# Mutations in a minibinder against a Sophophora MD-2-related protein

A loop proline, touched by both helices of the starting binder, marks this site on the MD-2-related lipid-recognition domain-containing protein from Sophophora. All structures and binding outcomes described here come from computation rather than experiment.

Target sequence: MQHCTGGLTVLTAFVGICQLAASLNAKAKSWTYTLQETSCRSSDESIIKAETRIERMGRGEFGLSGSLTLAVQLPEDLEVEVLAYRSTDGGANYKLQPYSLQRQGIYAAINSFYKDMIMESAANCSNFPQFKDKLTVVEPHTFTFERCQVSTDAFPQYVPDGFYKLNFVTYGLVEFVWELILTIEKKTF

Starting binder, 67 residues: SEEEEEEFMQAMQRFMMALEQIAELMAEQAEDGEEDEDRQQFIAELMALALQYFQMMMEYLMRQAQQ

Here is the predicted structure of the unmutated complex.
């Protein structure tokens, strides 16, 4: 198993879990997800500004749409963290989950989490970066995405059901927070 | 340092949360009476994650003892 160097042991374990799930993609997942809500805010919209929304795709499916404008070259020392919270009471109370993307440099996260779990799903619905080996610079740009759905291929075969709140948070030059609420349910074959 | 102490506290919190979720899922499995290979695999991954958090905590403590 290939590991990202310089990361925490926890990051290696989390990435390893996701890579194992990908290697088992021949099995149908026991769960589905539905996007519910999204919001974002930026501490400095002259640096990073985003607008996000959930759009219906038809037949009860939803996708993520919007834009993200980066007005400066993405700083090498910007850090990102992804926190996961779960509710078993319909979104009334959320508990922080032990699995997360640990706070790390944003380029490290782009070259691991984004590359392994997001990039392929983003290819046909956005102009987010597409690359083979390593992304070392992100120039100022307006990224757009329209009805994007992230494939579950890279995710575990089993995930406990409930409401999930994902918080993507940056630290450094700008504090950008993107919140995504979704539901995970067992499939009812 | 203050940064290192925050990382230790975060690892400890996540370690305890992983143990709690493991216990919850094991109880759910026992109640169902039916073995679910995918749930068992998820529990095993949570155990591996808990071990990783524990290792982070021990590394911090060992660095403090050396200072």
């Amino acid at each position: 198993m290939q590991h990202c160097t310089g990361g925490l042991t926890v990051l290696t374990a989390f990435v390893g879990i996701c890579q194992l799930a990908a290697s088992l993609n021949a099995k149908a997942k026991s769960w589905t997800y539905t996007l519910q809500e999204t919001s974002c805010r930026s501490s400095d919209e002259s640096i990073i500004k985003a607008e996000t929304r959930i759009e219906r795709m038809g037949r009860g499916e939803f996708g993520l749409s919007g834009s993200l404008t980066l007005a400066v070259q993405l700083p090498e020392d910007l850090e990102v963290e992804v926190l996961a919270y779960r509710s078993t009471d319909g979104g009334a109370n959320y508990k922080l989950q032990p699995y997360s993307l640990q706070r790390q440099g944003i380029y490290a996260a782009i070259n691991s989490f984004y590359k392994d779990m997001i990039m392929e799903s983003a290819a046909n619905c956005s102009n987010f970066p597409q690359f083979k080996d390593k992304l070392t610079v992100v120039e100022p740009h307006t990224f757009t995405f329209e009805r994007c759905q992230v494939s579950t291929d890279a995710f575990p075969q089993y995930v406990p059901d409930g409401f999930y709140k994902l918080n993507f948070v940056t630290y450094g030059l700008v504090e950008f927070v993107w919140e995504l609420i979704l539901t995970i349910e067992k499939k009812t074959f | 340092s203050e940064e290192e102490e925050e990382e230790f506290m975060q690892a400890m919190q996540r370690f305890m949360m992983a143990l709690e979720q493991i216990a919850e899922l094991m109880a759910e499995q026992a109640e169902d009476g039916e073995e679910d290979e995918d749930r068992q695999q998820f529990i095993a991954e949570l155990m591996a994650l808990a071990l990783q958090y524990f290792q982070m905590m021990m590394e911090y403590l060992m660095r403090q003892a050396q200072q």

The proline is target Pro98. Mutations always refer to the binder, and each variant is built on and compared with the baseline, the best design up to that point.

## 1. p.Arg39His and p.Glu45His

In the second helix, binder Arg39 rests against target Tyr158, and binder Glu45 grazes target Leu20. The pair of histidines is predicted to diminish binding. No reliable complex emerges. Histidine may lack the reach of arginine along the tyrosine ring, but either mutation could be responsible.

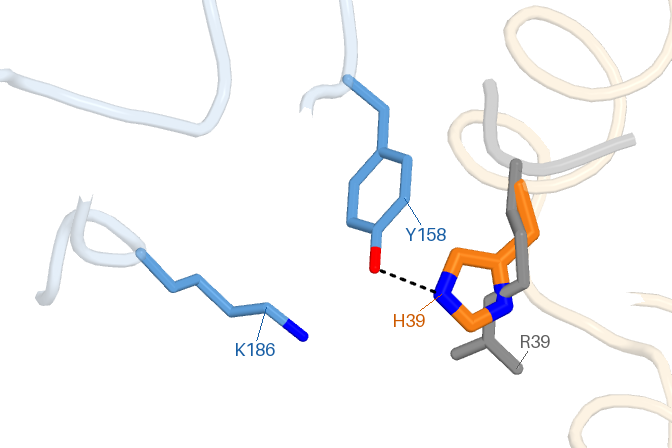
The site of p.Arg39His with target Tyr158 and Lys186; in close-ups, the old side chain is gray, the new one orange and target residues blue. These views use one predicted model apiece and draw its polar contacts as dashes; the text follows the consensus of the predictions, so the two can differ.

## 2. p.Phe42Trp and p.Met56Tyr

Binder Phe42 nestles among target Tyr99, Tyr158 and Pro160, while Met56, farther along the second helix, brushes target Gln102. This variant is expected to be a weaker binder. Its placement is uncertain; tryptophan may be too bulky for the cluster of rings, although its effect is not isolated.

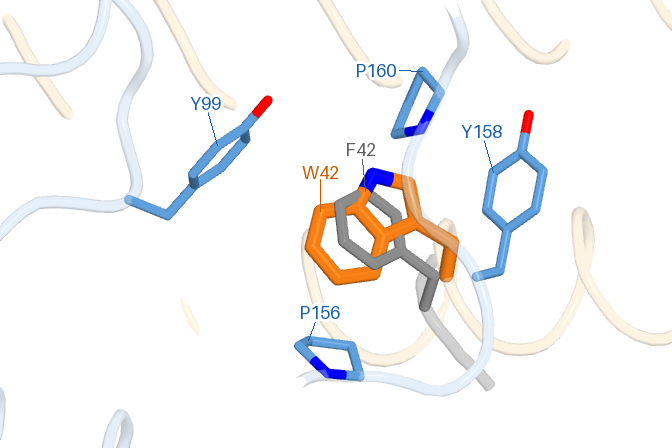
The site of p.Phe42Trp with target Tyr99, Pro156, Tyr158 and Pro160.

## 3. p.Met56Gln

Binder Met56, with its light contact to target Gln102, becomes a polar residue of similar length. Predicted binding is essentially unchanged, and the baseline stays. The glutamine only skims target Val10 and Gln102, consistent with a peripheral position.

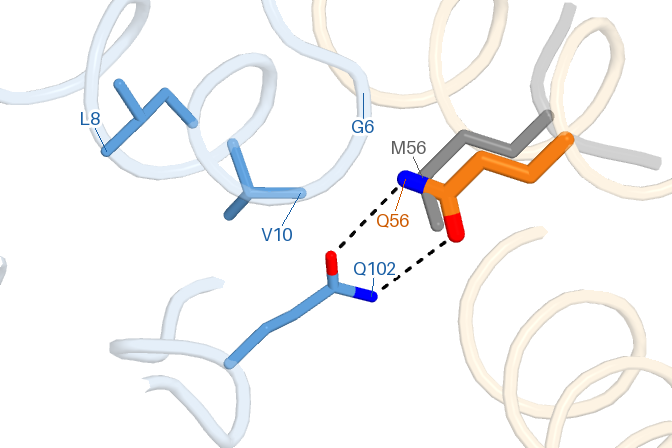
The site of p.Met56Gln with target Gly6, Leu8, Val10 and Gln102.

## 4. p.Arg14Asp and p.Glu45Ala

Binder Arg14, in the first helix, forms a salt bridge with target Glu81 and a hydrogen bond with target Ser100. Binder Glu45 lies at the fringe of target Leu20. Together the mutations are expected to hurt, and the binder has no dependable placement. A short, acidic aspartate is unlikely to replace the arginine's interactions, though the alanine may also contribute.

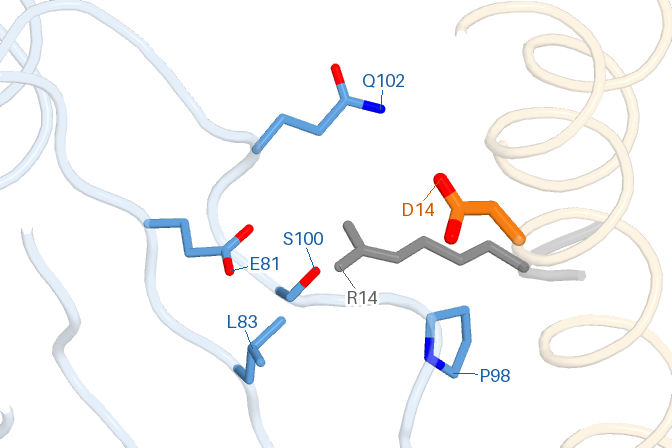
The site of p.Arg14Asp with target Glu81, Leu83, Pro98, Ser100 and Gln102.

## 5. p.Glu3Arg and p.Met56Gln

Binder Glu3, near the start of the first helix, has no lasting target contact, and Met56 grazes target Gln102. The combination is predicted to boost binding and becomes the baseline.

Binder Arg3 forms a salt bridge with target Glu79, despite the nearby positive charge of target Arg103. Binder Gln56 brushes target Thr9 and Gln102. Since p.Met56Gln alone is neutral, the charge reversal probably supplies the gain.

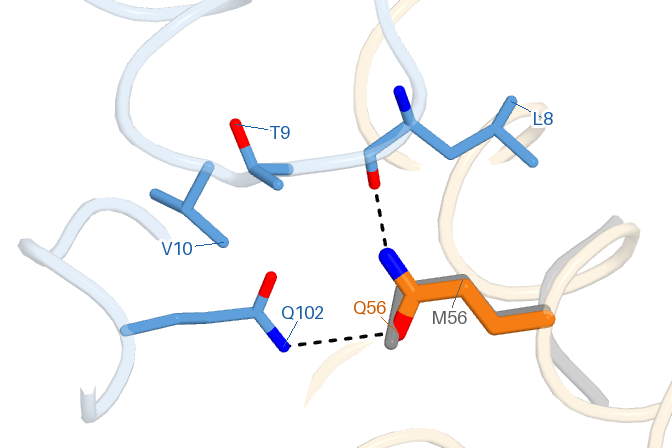
The site of p.Met56Gln with target Leu8, Thr9, Val10 and Gln102.

## 6. p.Glu45Ile and p.Leu46Tyr

In the new baseline, binder Glu45 leans on target Ile17, and its neighbor Leu46 on target Tyr99. A much weaker binder is expected from this pair. No credible arrangement is found, perhaps because a branched isoleucine and a large tyrosine crowd the surface that the second helix covers.

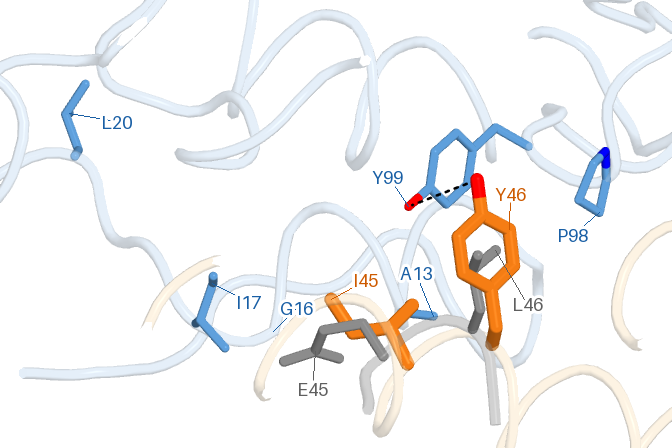
The sites of p.Leu46Tyr and p.Glu45Ile with target Ala13, Gly16, Ile17, Leu20, Pro98 and Tyr99.

## 7. p.Met9Glu

Binder Met9, in the first helix, makes no persistent contact with the target. The mutation is expected to be neutral and is not retained. The glutamate also stays clear of the target, which likely explains the tolerance, while binder Arg14 picks up contact with target Pro98.

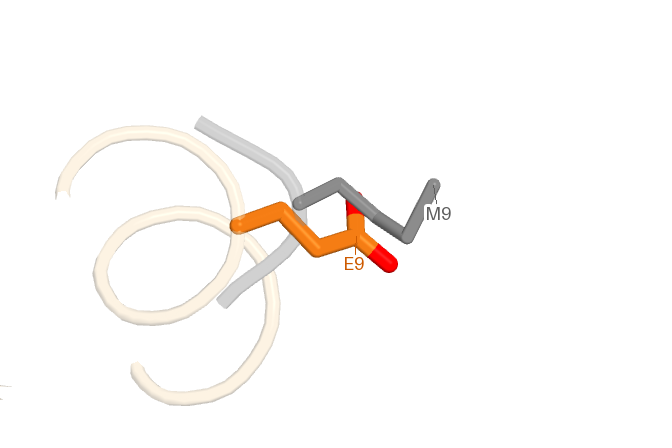
The site of p.Met9Glu, with no target residue near enough to draw.

## 8. p.Gln10Pro and p.Glu45Gln

Binder Gln10 hydrogen-bonds to target Glu81, and binder Glu45 rests on target Ile17. These mutations are predicted to diminish binding. Binder Gln45 preserves the contact with Ile17, but Pro10 loses the hydrogen bond. Proline also tends to disrupt helices, making it the likelier, though unproven, cause.

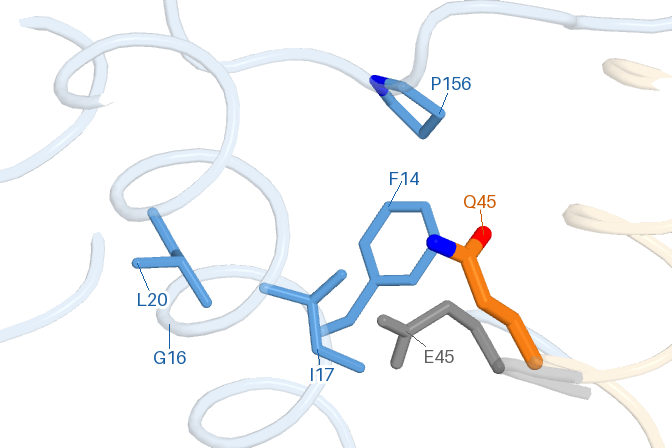
The site of p.Glu45Gln with target Phe14, Gly16, Ile17, Leu20 and Pro156.

## 9. p.Met17Leu

From the middle of the first helix, binder Met17 lies across target Leu96, Gln97 and Pro98. Leucine here is predicted to boost binding greatly and joins the baseline.

It retains contact with target Leu96 and Pro98 but gains no partner, so the contacts alone do not explain the improvement. Leucine is less flexible than methionine and favors helices, so it may fit this nonpolar patch at a lower entropic cost.

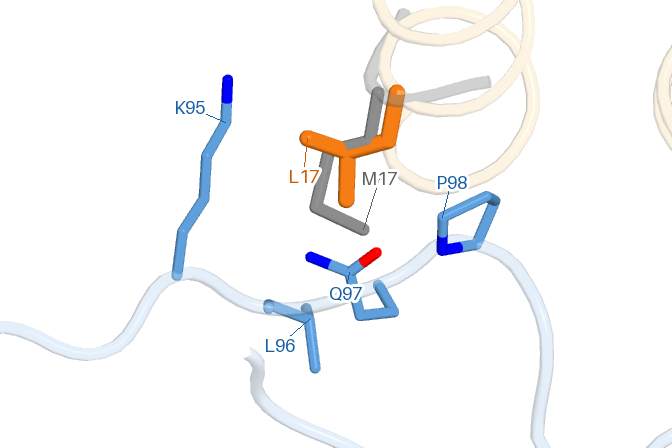
The site of p.Met17Leu with target Lys95, Leu96, Gln97 and Pro98.

## 10. p.Leu17Asp and p.Glu45Thr

Binder Leu17 covers target Leu96 and Pro98, and binder Glu45 now just reaches target Pro156. The substitutions are expected to hurt severely. The complex cannot be modelled with confidence. Burying aspartate against nonpolar side chains is a plausible cause, though threonine's share is unknown.

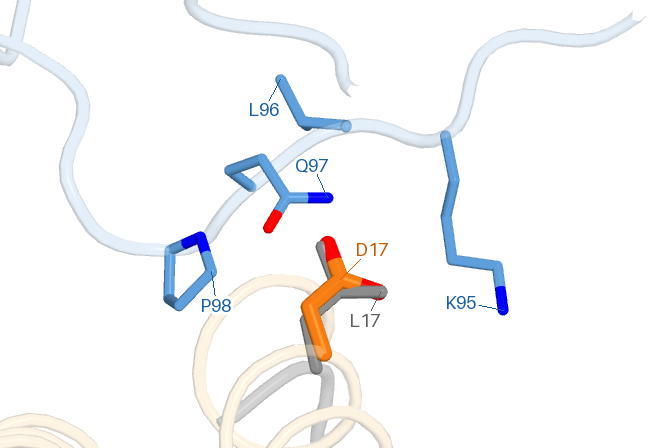
The site of p.Leu17Asp with target Lys95, Leu96, Gln97 and Pro98.

## 11. p.Gln10Glu and p.Ala18Glu

Binder Gln10 now only brushes target Glu81, while the methyl group of binder Ala18 meets target Pro98. The variant is expected to be a far weaker binder, with no reliable placement. One glutamate would approach a like charge, and the other would force a long, charged side chain into a close nonpolar contact.

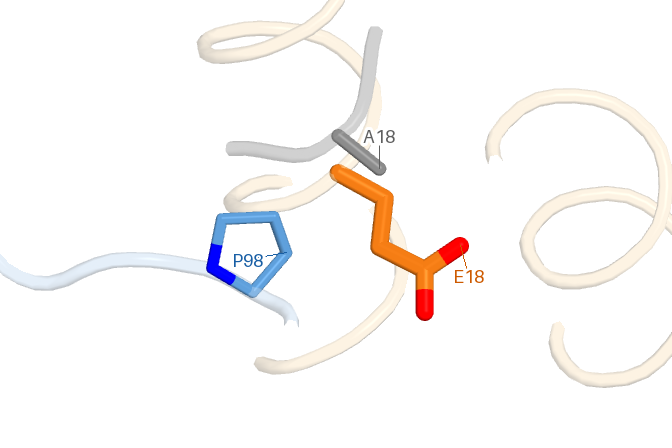
The site of p.Ala18Glu with target Pro98.

## 12. p.Glu28Trp and p.Tyr53Leu

Binder Glu28, late in the first helix, grazes target Tyr158. Binder Tyr53 touches target Thr12 and hydrogen-bonds to the backbone of target Pro98. The pair is predicted to diminish binding sharply.

The binder changes position, neither new residue holds a contact, and binder Asp38 no longer lies against target Tyr158. Leucine lacks tyrosine's hydroxyl, so the lost backbone bond may matter, although the mutations are not separated.

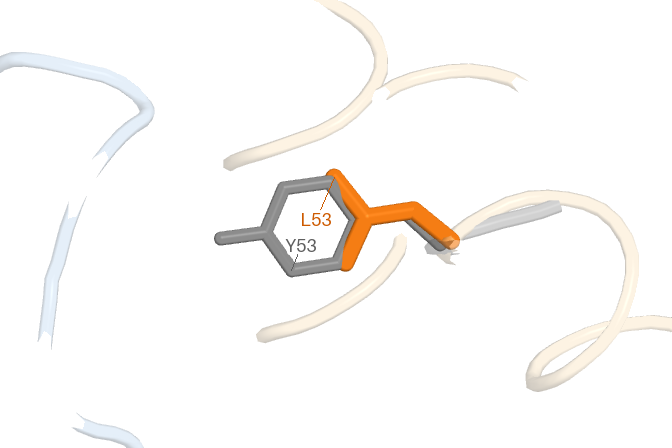
The site of p.Tyr53Leu, with the old binder superposed on the new pose and no target residue near enough to draw.

## 13. p.Glu45Lys and p.Leu49Glu

Binder Glu45 skims target Pro156, and Leu49, a helical turn away, sits against target Thr12, Pro98 and Tyr99. These changes are expected to hurt considerably. No trustworthy complex results. Glutamate probably suits the largely nonpolar surroundings of position 49 poorly, but the lysine cannot be excluded.

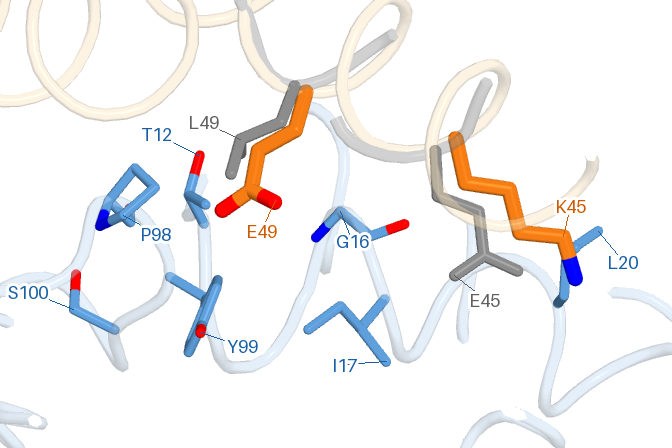
The sites of p.Leu49Glu and p.Glu45Lys, with the variant superposed on the earlier design's pose, beside target Thr12, Gly16, Ile17, Leu20, Pro98, Tyr99 and Ser100.

## 14. p.Gln21Leu and p.Glu45Gly

Binder Gln21 hydrogen-bonds to target Gln97 and Tyr99 and also leans on the latter. Binder Glu45 lightly touches target Pro156. This variant is expected to be a stronger binder, and both mutations carry forward.

The binder settles differently, with Leu21 against target Pro98 and Gly45 grazing target Phe14. Binder Gln41 gains contact with target Ala21, and binder Phe42 with target Phe14. Binder Glu24 moves its salt bridge from target Lys95 to Arg86. Leucine may improve nonpolar coverage while glycine makes room for the target's helix, but neither can be credited alone.

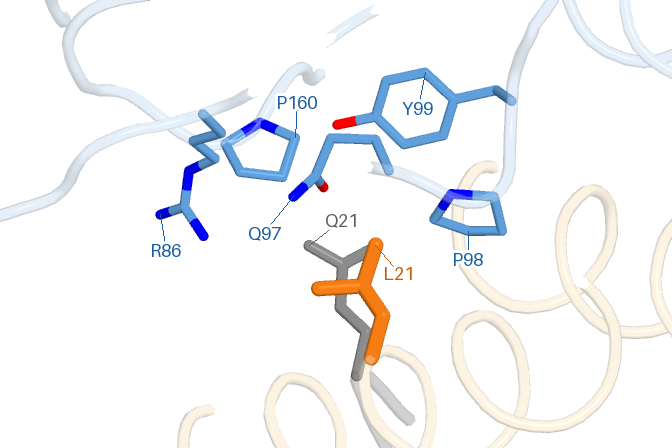
The site of p.Gln21Leu with target Arg86, Gln97, Pro98, Tyr99 and Pro160.

## 15. p.Met9Glu and p.Gln10Glu

Binder Met9 has no regular target partner, and Gln10 brushes target Glu81. Predicted binding stays about level, so the baseline stands. Binder Glu9 remains uninvolved, Glu10 sits near the like charge of target Glu81, and binder Arg14 loses its salt bridge to that residue. The bridge appears dispensable in this setting.

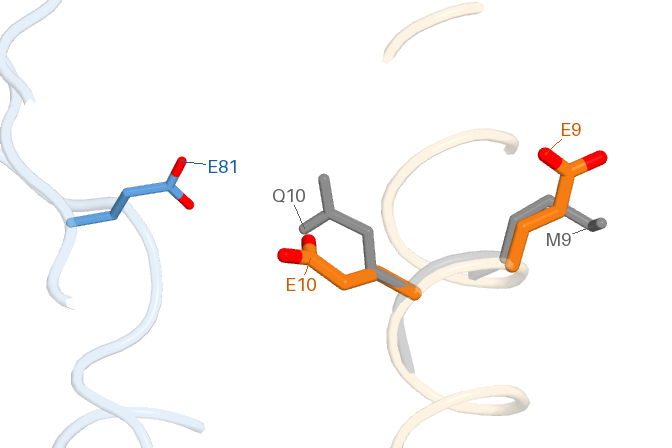
The sites of p.Gln10Glu and p.Met9Glu with target Glu81.

## 16. p.Gln10Glu and p.Gln13Glu

Binder Gln10 and Gln13 make glancing contact with target Glu81 and Leu96, respectively. The mutations are expected to make little difference and are not kept. Binder Glu13 still skims target Leu96, Glu10 again neighbors target Glu81, and the salt bridge from binder Arg14 is again lost. This tolerance points to p.Ala18Glu as the likelier problem in variant 11, although the baseline there differs.

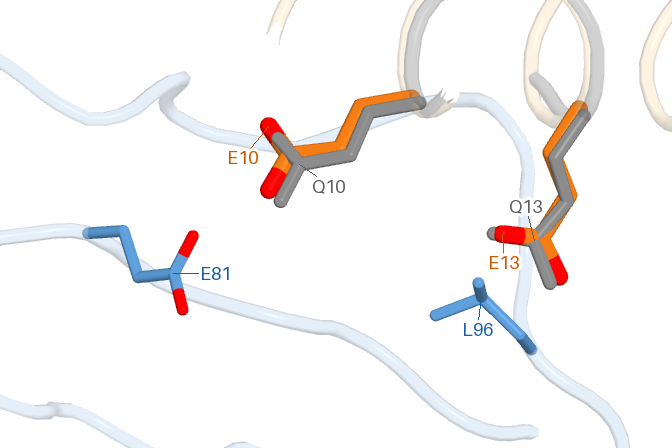
The sites of p.Gln10Glu and p.Gln13Glu with target Glu81 and Leu96.

## The final design and the target's preferences

The best design is variant 14, which carries p.Glu3Arg, p.Met17Leu, p.Gln21Leu, p.Glu45Gly and p.Met56Gln. It is predicted to bind far more strongly than the starting design, with a confidently modelled interface.

Final sequence: SEREEEEFMQAMQRFMLALELIAELMAEQAEDGEEDEDRQQFIAGLMALALQYFQQMMEYLMRQAQQ

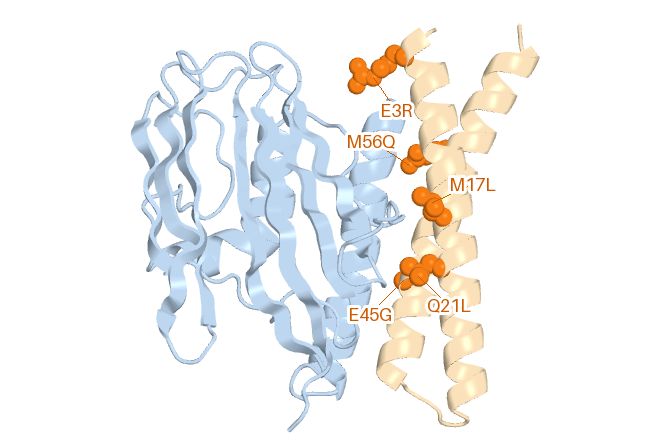
The final complex, with the target pale blue, the binder pale orange and side chains that differ from the start as orange spheres.

The predictions favor nonpolar coverage of target Leu96, Pro98 and Tyr99, supplied by binder Leu17, Ala18, Leu21, Leu46 and Leu49. Leucine at position 17 is the clearest individual gain. Binder Phe42 and Leu25 extend this surface over target Tyr158 and Pro160, while binder Tyr53 bonds to the backbone of target Pro98. Glycine at position 45 is favored in combination with Leu21.

Around this core, complementary charges pair binder Arg3, Arg14, Glu20, Glu24 and Asp38 with target Glu79, Glu81, Lys95, Arg86 and Lys27, respectively. Binder positions 9, 10 and 13 tolerate glutamate, and position 56 tolerates glutamine.

On the evidence of paired mutations, the predictions disfavor acidic residues at binder positions 14, 17, 18 and 49, larger rings at 42 and 46, proline at 10, and loss of the tyrosine at 53.